The target is human poliovirus receptor-related protein 4.

Target sequence: QDYGGGELETSDVVTVVLGQDAKLPCFYRGDSGEQVGQVAWARVDAGEGAQELALLHSKYGLHVSPAYEGRVEQPPPPRNPLDGSVLLRNAVQADEGEYECRVSTFPAGSFQARLRLRVLVPPLPSLAENLYF

Starting nanobody, numbered sequentially along the chain: QVQLQESGGGLVQAGSSLRLACAATGSVSSIDFYGWYRQAPGKQRGMVAIIREDGSTDYADSVKGRFTISRDNAKNTVYLQMNSLKPEDTATYYCHAFDLDTPSSFDDPPFYWGQGTQVTVSS

Modelled complex:
């Protein structure tokens, strides 16, 4: 059995409509017998360094940072231990930016992937009468 | 924090045995997995053997039947018994530990490496 050469399945861009839930995909693909120990998510936009979103720990479960309290969840069961994806609920325009998942595995090591979240803003009803058409 | 120190390497003739040891210090009660890895010149570091918290083990195909990983929890030490050594086993051998109980974060992954010990097998 040969451990090494894992990779993360993710998207380059995730698009969500304002107010909807965004799935941030991060699925570990590796050799049999590998175990995911933790998945860490952070926002990595320029200017302020990484801001932690959540830590999905194999032993202690999901820990959501205070800035995102009530807004980050795992996908519904059944859950796959290799699936580090999270849901960012009720997206707002300020959520638009770049996010990174870091996956710590044994024995293969550490893997990371970045994605960009875009938030589509529907037109306001009063402005829509003049802008849509 | 955990520190790992390997010992027991050396120069031996083909067919000989060696026993490597990896002493773990620091917050060692939280280590879930230990492993031995090796890297020959010009090659990537590869897994040799791992031992999990429940005592289960896995081995690289190239060493199955010749190498045995074990641990002594009283001494916080992991061993690699290497029998029937071949010249192709020549490499630097590294100890690896995976710690799920120590608090971690986005910037601090939960695993550690030793400095390595050289094993050279002459024909």
């Amino acid at each position: 059995q040969d451990y090494g050469g894992g990779e993360l399945e993710t998207s380059d861009v995730v698009t969500v409509v304002l107010g909807q839930d965004a799935k941030l995909p991060c699925f570990y693909r590796g050799d049999s017998g590998e175990q995911v120990g933790q998945v860490a998510w952070a926002r990595v936009d320029a200017g302020e360094g990484a801001q932690e979103l959540a830590l999905l720990h194999s032993k202690y479960g999901l820990h959501v940072s205070p800035a995102y309290e009530g807004r980050v969840e795992q996908p519904p069961p059944p859950r796959n231990p290799l699936d580090g994806s999270v849901l960012l609920r009720n997206a707002v325009q300020a959520d638009e930016g770049e996010y990174e998942c870091r996956v710590s595995t044994f024995p293969a090591g550490s893997f990371q992937a970045r994605l960009r979240l875009r938030v589509l803003v529907p037109p306001l009803p009063s402005l829509a009468e003049n802008l849509y058409f | 924090q955990v520190q790992l120190q390997e010992s027991g390497g050396g120069l031996v003739q083909a067919g000989s045995s060696l026993r490597l040891a990896c002493a773990a210090t620091g917050s060692v009660s939280s280590i879930d997995f230990y492993g031995w890895y090796r890297q020959a010149p010009g090659k990537q570091r590869g897994m040799v053997a791992i031992i999990r918290e429940d005592g289960s083990t896995d081995y690289a195909d190239s060493v199955k039947g010749r190498f045995t990983i074990s641990r002594d929890n009283a001494k916080n030490t992991v061993y690699l018994q290497m029998n029937s050594l071949k010249p192709e086993d020549t490499a630097t051998y590294y100890c690896h530990a995976f710690d799920l109980d120590t608090p971690s974060s986005f910037d601090d992954p939960p695993f550690y490496w030793g400095q390595g010990t050289q094993v050279t097998v002459s024909s």

All structures and binding effects here are computed rather than measured.

## Step 1: F33I and P110Q

Binder F33 in CDR1 packs on target F106, and binder P110 in CDR3 on target Q38 and S104. Do F33I and P110Q make the nanobody stickier in the model?

Result: No, far less sticky, with no reliable pose predicted. Losing aromatic packing or proline's stiffness could be responsible. The starting design remains the current lead.

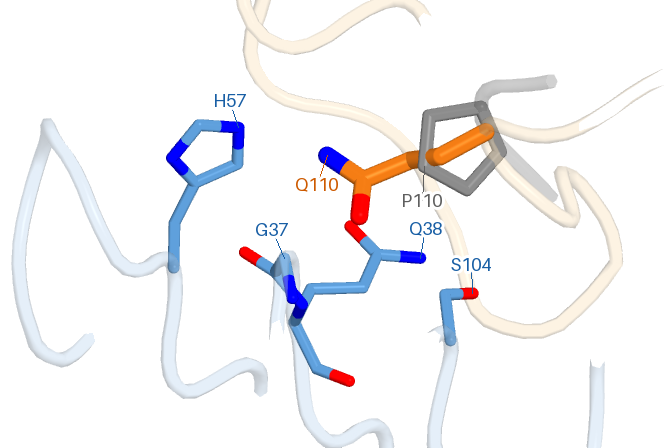
P110Q near target Q38 and S104, with the old side chain gray, the new one orange and target residues blue. Dashes in these pictures mark polar contacts in a single prediction; the text goes by what most predictions agree on, which may be fewer bonds.

## Step 2: S104T

Binder S104 in CDR3 hydrogen-bonds to target Q38. Is the S104T variant predicted to bind more tightly than the current lead?

Result: Yes, and it becomes the lead. Threonine keeps that bond and adds one through its backbone. Binder P103 gains packing on target H57, though binder D58 loses its bond to target Y3. The branched side chain may steady the loop.

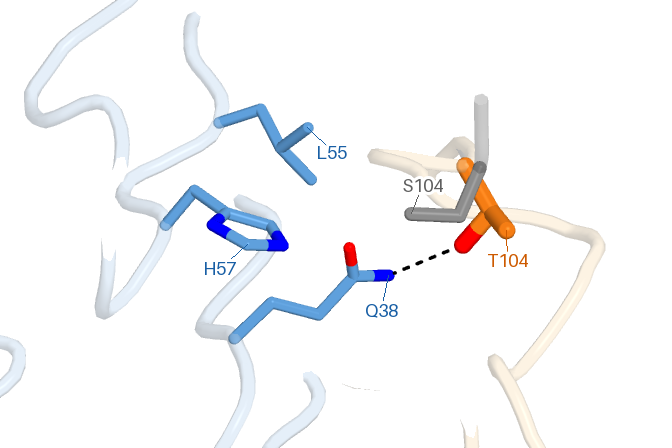
S104T beside target Q38, L55 and H57.

## Step 3: Y59F and D108P

Binder Y59 in CDR2 has no lasting target contact, and binder D108 in CDR3 grazes target Q38. Is predicted binding worse after Y59F and D108P?

Result: Yes, far worse, and no convincing pose emerges. The old contacts do not explain this, though proline might distort CDR3.

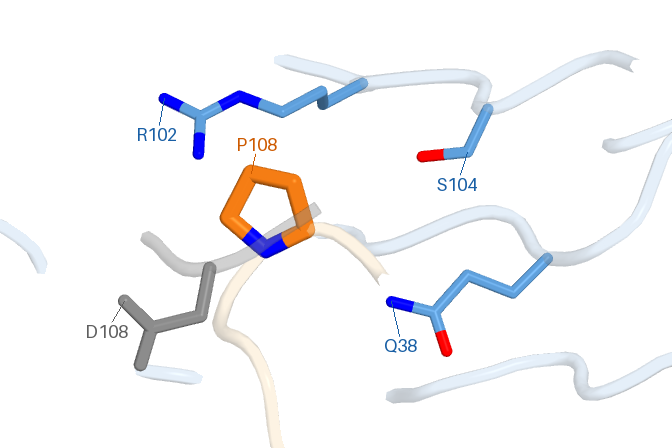
D108P near target Q38, R102 and S104.

## Step 4: F33W and F98L

Binder F33 rests on target Q35 and F106, and binder F98 in CDR3 on target G37, S104, T105 and F106. Does the F33W, F98L variant lose or gain predicted affinity?

Result: It loses a great deal, leaving no dependable pose. Enlarging one ring and removing the other may spoil the fit around target F106.

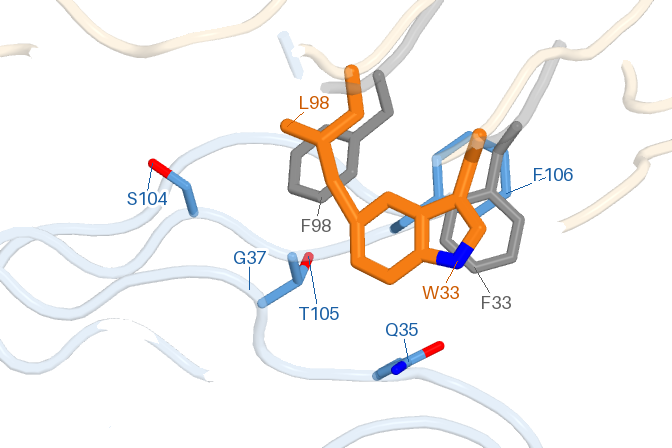
F33W and F98L with target Q35, G37 and F106.

## Step 5: L100I and T102L

In CDR3, binder L100 packs on target G37 and makes a backbone hydrogen bond to target H57, which binder T102 only brushes. With L100I and T102L, would modelled binding remain the same?

Result: No, it would fall sharply, and the pose becomes uncertain. Branching next to the backbone at 100, or a greasier side chain at 102, may upset the loop.

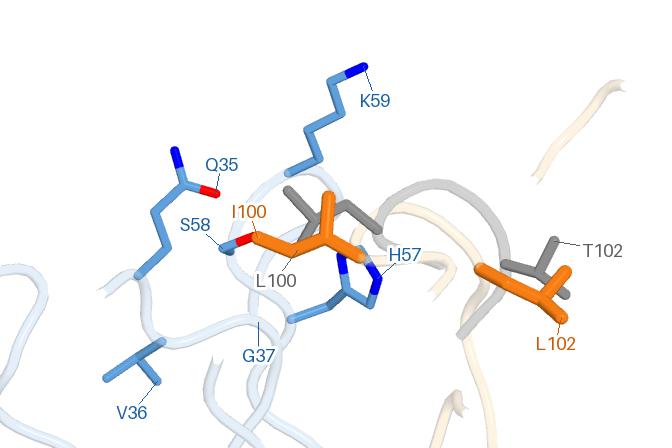
L100I and T102L near target G37, H57 and K59.

## Step 6: T102E

Binder T102 makes only glancing contact with target H57. Is the T102E variant expected to bind worse?

Result: Yes, worse. Glutamate merely skims target H57 and Y60, so the contacts offer no clear explanation.

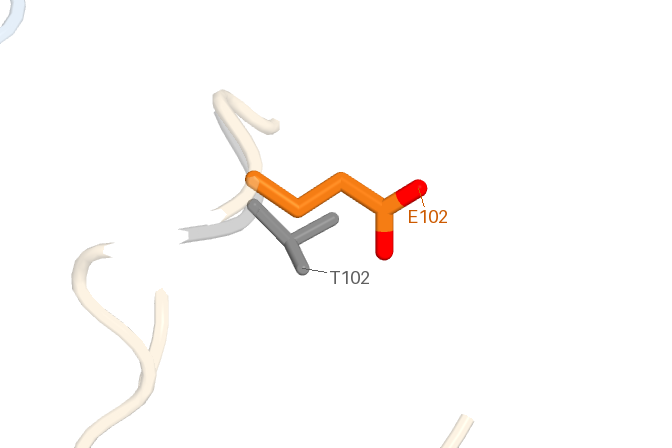
T102E, with no target residue close enough to be drawn.

## Step 7: F111R

Binder F111 in CDR3 lies against target S104 and S110. Does F111R make the binder stickier in the model?

Result: No, less sticky. Arginine packs on target G109 and hydrogen-bonds to the backbone of target T105 and G109. The pose shifts, and framework Y37 of the binder loses its bond to target P107. New polar contacts apparently cannot replace the ring's fit.

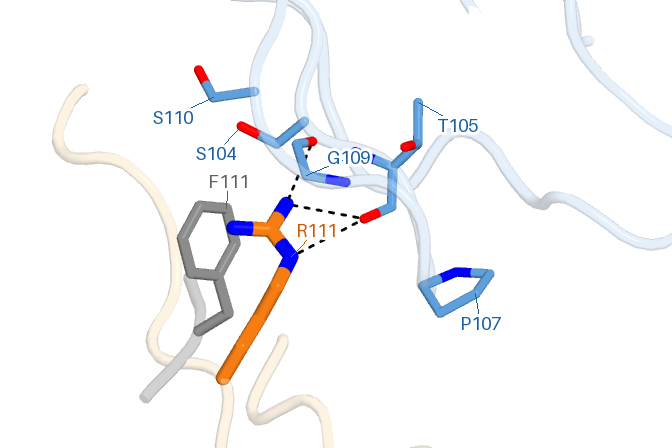
F111R beside target T105, G109 and S110.

## Step 8: D101S and D107N

In CDR3, binder D101 forms a salt bridge with target K59 and a backbone bond to target Y60, while binder D107 pairs with target R102. Is the D101S, D107N variant predicted to bind more tightly?

Result: Yes, and both replacements join the lead. Serine keeps the backbone bond, and asparagine hydrogen-bonds to target R102. Binder L100 now packs on target K59, and binder D58 regains target Y3. Neutral side chains may be cheaper to strip of water, though neither replacement can be credited alone.

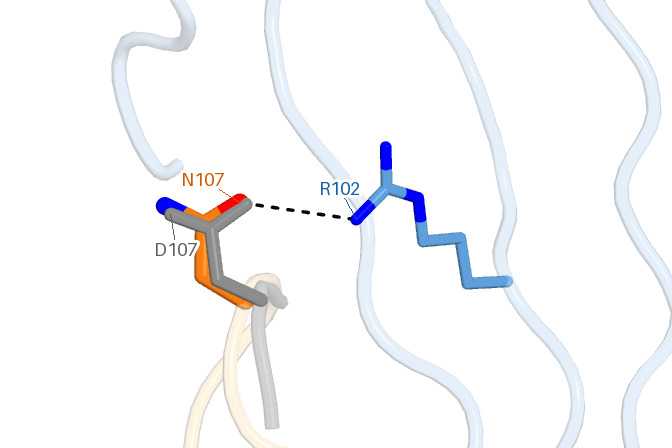
D107N beside target R102.

## Step 9: T104S and F111M

Binder T104 hydrogen-bonds to target Q38, and binder F111 now packs on target S104, T105 and G109. Is predicted binding worse after T104S and F111M?

Result: Yes, much worse. Serine leaves target Q38 for H63, and methionine retains only target G109. Binder M47 and D58 both lose target Y3, suggesting that the disturbance spreads beyond CDR3.

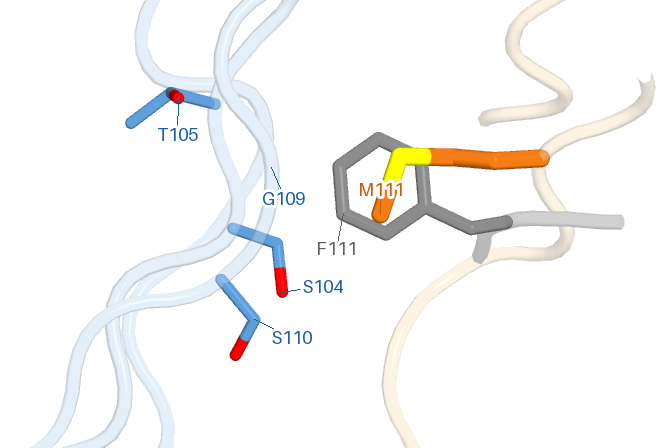
F111M near target S104, T105 and G109.

## Step 10: D58W

Binder D58 in CDR2 hydrogen-bonds to target Y3. Does D58W cost or add predicted affinity?

Result: It costs a great deal. Tryptophan packs on target Y3, but binder F33 loses target Q35 and binder F111 loses target G109. Step 2 improved despite losing the same hydrogen bond, so bulk is the likelier problem.

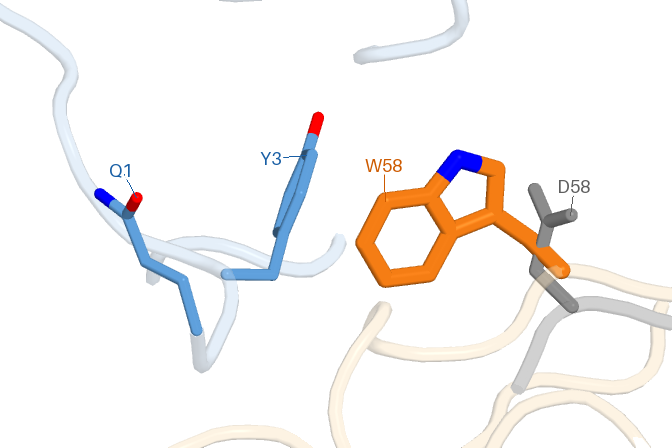
D58W beside target Q1 and Y3.

## Step 11: T104S and F111Y

Binder T104 holds target Q38, while binder F111 covers target S104, T105 and G109. If T104S and F111Y were the only differences from the current lead, would modelled binding stay the same?

Result: No, it would decrease. Tyrosine packs on target S104, G109 and S110 and bonds to the backbone of target T105 and G109. Serine loses the backbone bond to target Q38. Undoing step 2 could explain the decline, so tyrosine's own effect is unclear.

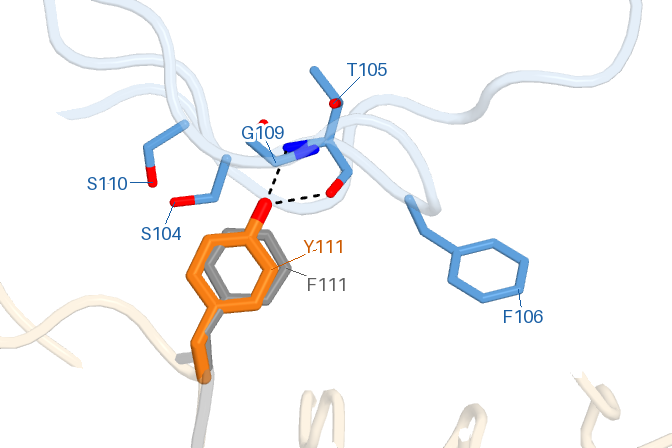
F111Y near target S104, T105, G109 and S110.

## Step 12: F33G and F106W

Binder F33 touches target Q35 and F106. Binder F106 in CDR3 nestles among target A40, W41, A42, V44, A50, E52, E100 and R102, with backbone bonds to E52 and R102. Is the F33G, F106W variant expected to bind worse?

Result: Yes, worse. Tryptophan keeps the packing but loses the bond to target E52, and glycine hardly reaches target F106. Crowding at one site or a gap at the other could be responsible.

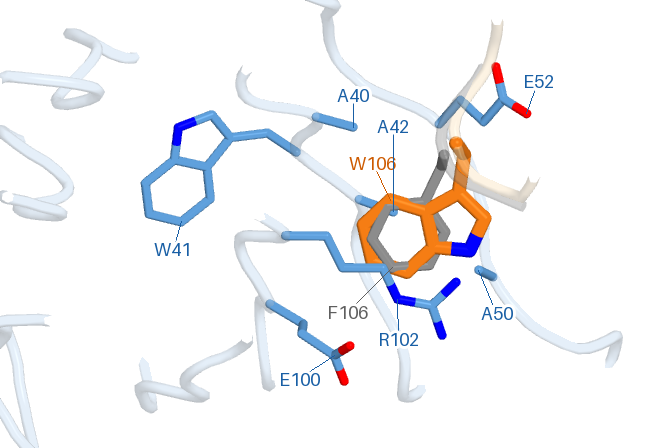
F106W among target A40, W41, A42, E52 and R102.

## Step 13: F33L and D58T

Binder F33 packs on target Q35 and F106, and binder D58 bonds to target Y3. Do F33L and D58T make the binder stickier in the model?

Result: No, less sticky. Leucine keeps only target F106, and threonine finds no stable partner. Binder Y37 and I50 also lose their contacts with target P107, so this side of the interface may loosen.

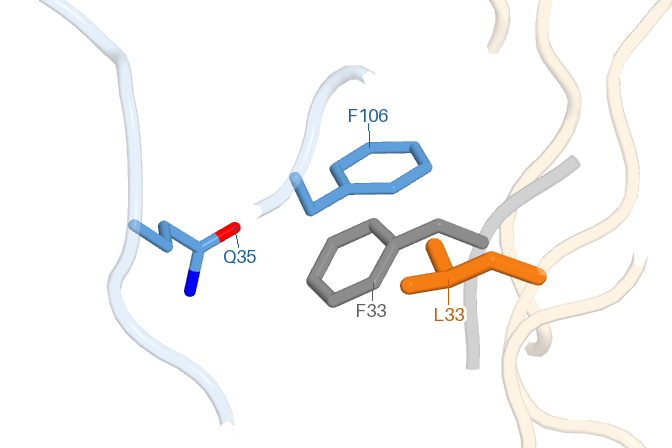
F33L near target Q35 and F106.

## Step 14: Y34E and N107P

Binder Y34 in CDR1 grazes target F106, and binder N107 hydrogen-bonds to target R102. Is the Y34E, N107P variant predicted to bind more tightly?

Result: No, far more weakly, with no trustworthy pose. Proline removes a polar side chain and may bend CDR3, while glutamate could disturb the nanobody's own packing.

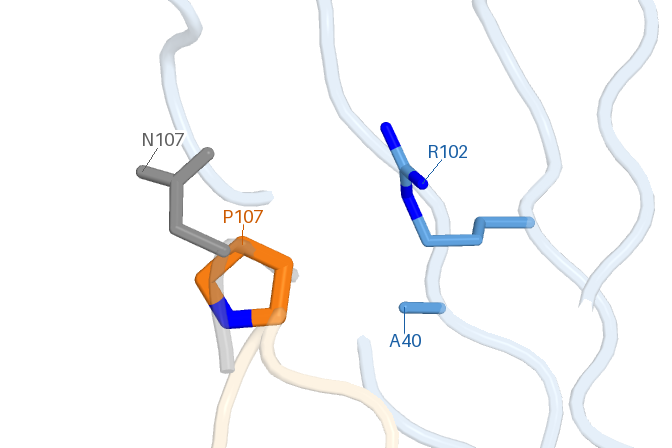
N107P near target A40 and R102.

## Step 15: F111M

Binder F111 sits on target S104, T105 and G109. Is predicted binding worse after F111M alone?

Result: Yes, far worse. Methionine packs on target P107 and G109, the pose shifts, and contacts with target Y3 disappear. This replacement could therefore account for step 9, probably because a flexible chain cannot seat CDR3 as a flat ring does.

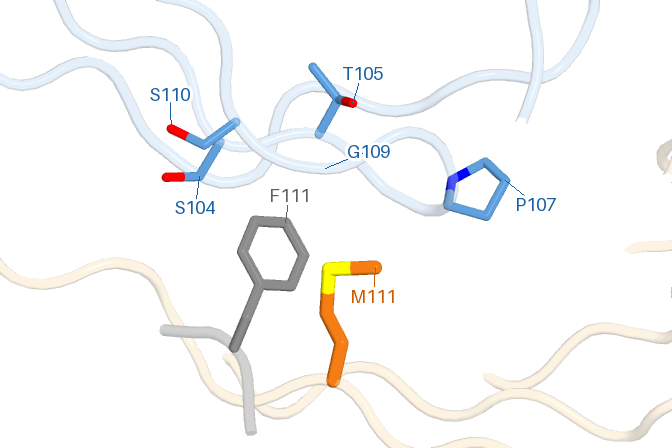
F111M beside target S104, P107 and G109.

## Step 16: R52K

Binder R52 in CDR2 hydrogen-bonds to the backbone of target G33. Does R52K lose or gain predicted affinity?

Result: Neither, to any clear degree, and the lead keeps arginine. Lysine only brushes target G33 and Q35, suggesting that the bond contributes little.

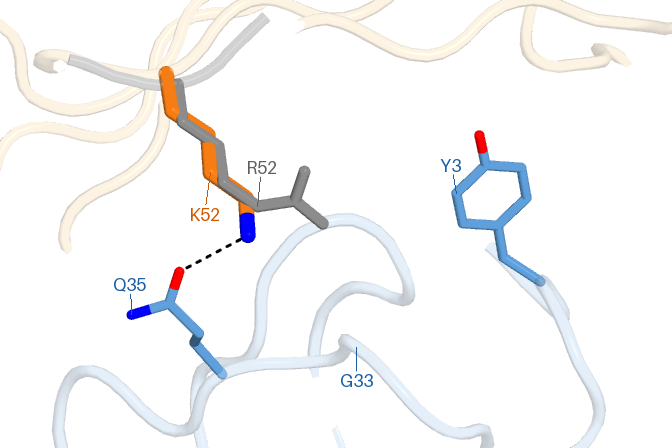
R52K near target Y3, G33 and Q35.

## What the predictions favor

The best design carries D101S, S104T and D107N. It is predicted to bind far better than the start, with moderate confidence in its interface.

Final sequence: QVQLQESGGGLVQAGSSLRLACAATGSVSSIDFYGWYRQAPGKQRGMVAIIREDGSTDYADSVKGRFTISRDNAKNTVYLQMNSLKPEDTATYYCHAFDLSTPTSFNDPPFYWGQGTQVTVSS

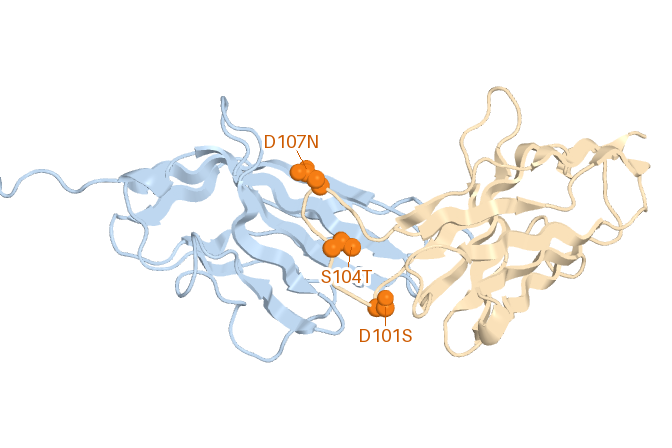
The final complex, with the target pale blue, the binder pale orange and the changed side chains as orange spheres.

The predictions favor aromatic packing on the target's strands. Binder F33 and F98 meet target F106, binder F106 sits between target A40, E52 and R102, and binder F111 covers target S104, T105 and G109. The evidence is clearest at binder position 111, since the other rings were changed only in pairs.

Around these rings, the model prefers threonine at binder position 104 facing target Q38, and neutral polar side chains at binder positions 101 and 107, tested together. Binder D32 and E53 supply salt bridges to target K59, while binder Y37 and I50 hold target P107.

The replacements to avoid are methionine or arginine at binder position 111, tryptophan at 58 and glutamate at 102. New prolines at 107 or 108 and the removal of binder P110 also warrant caution, although each came with a second replacement.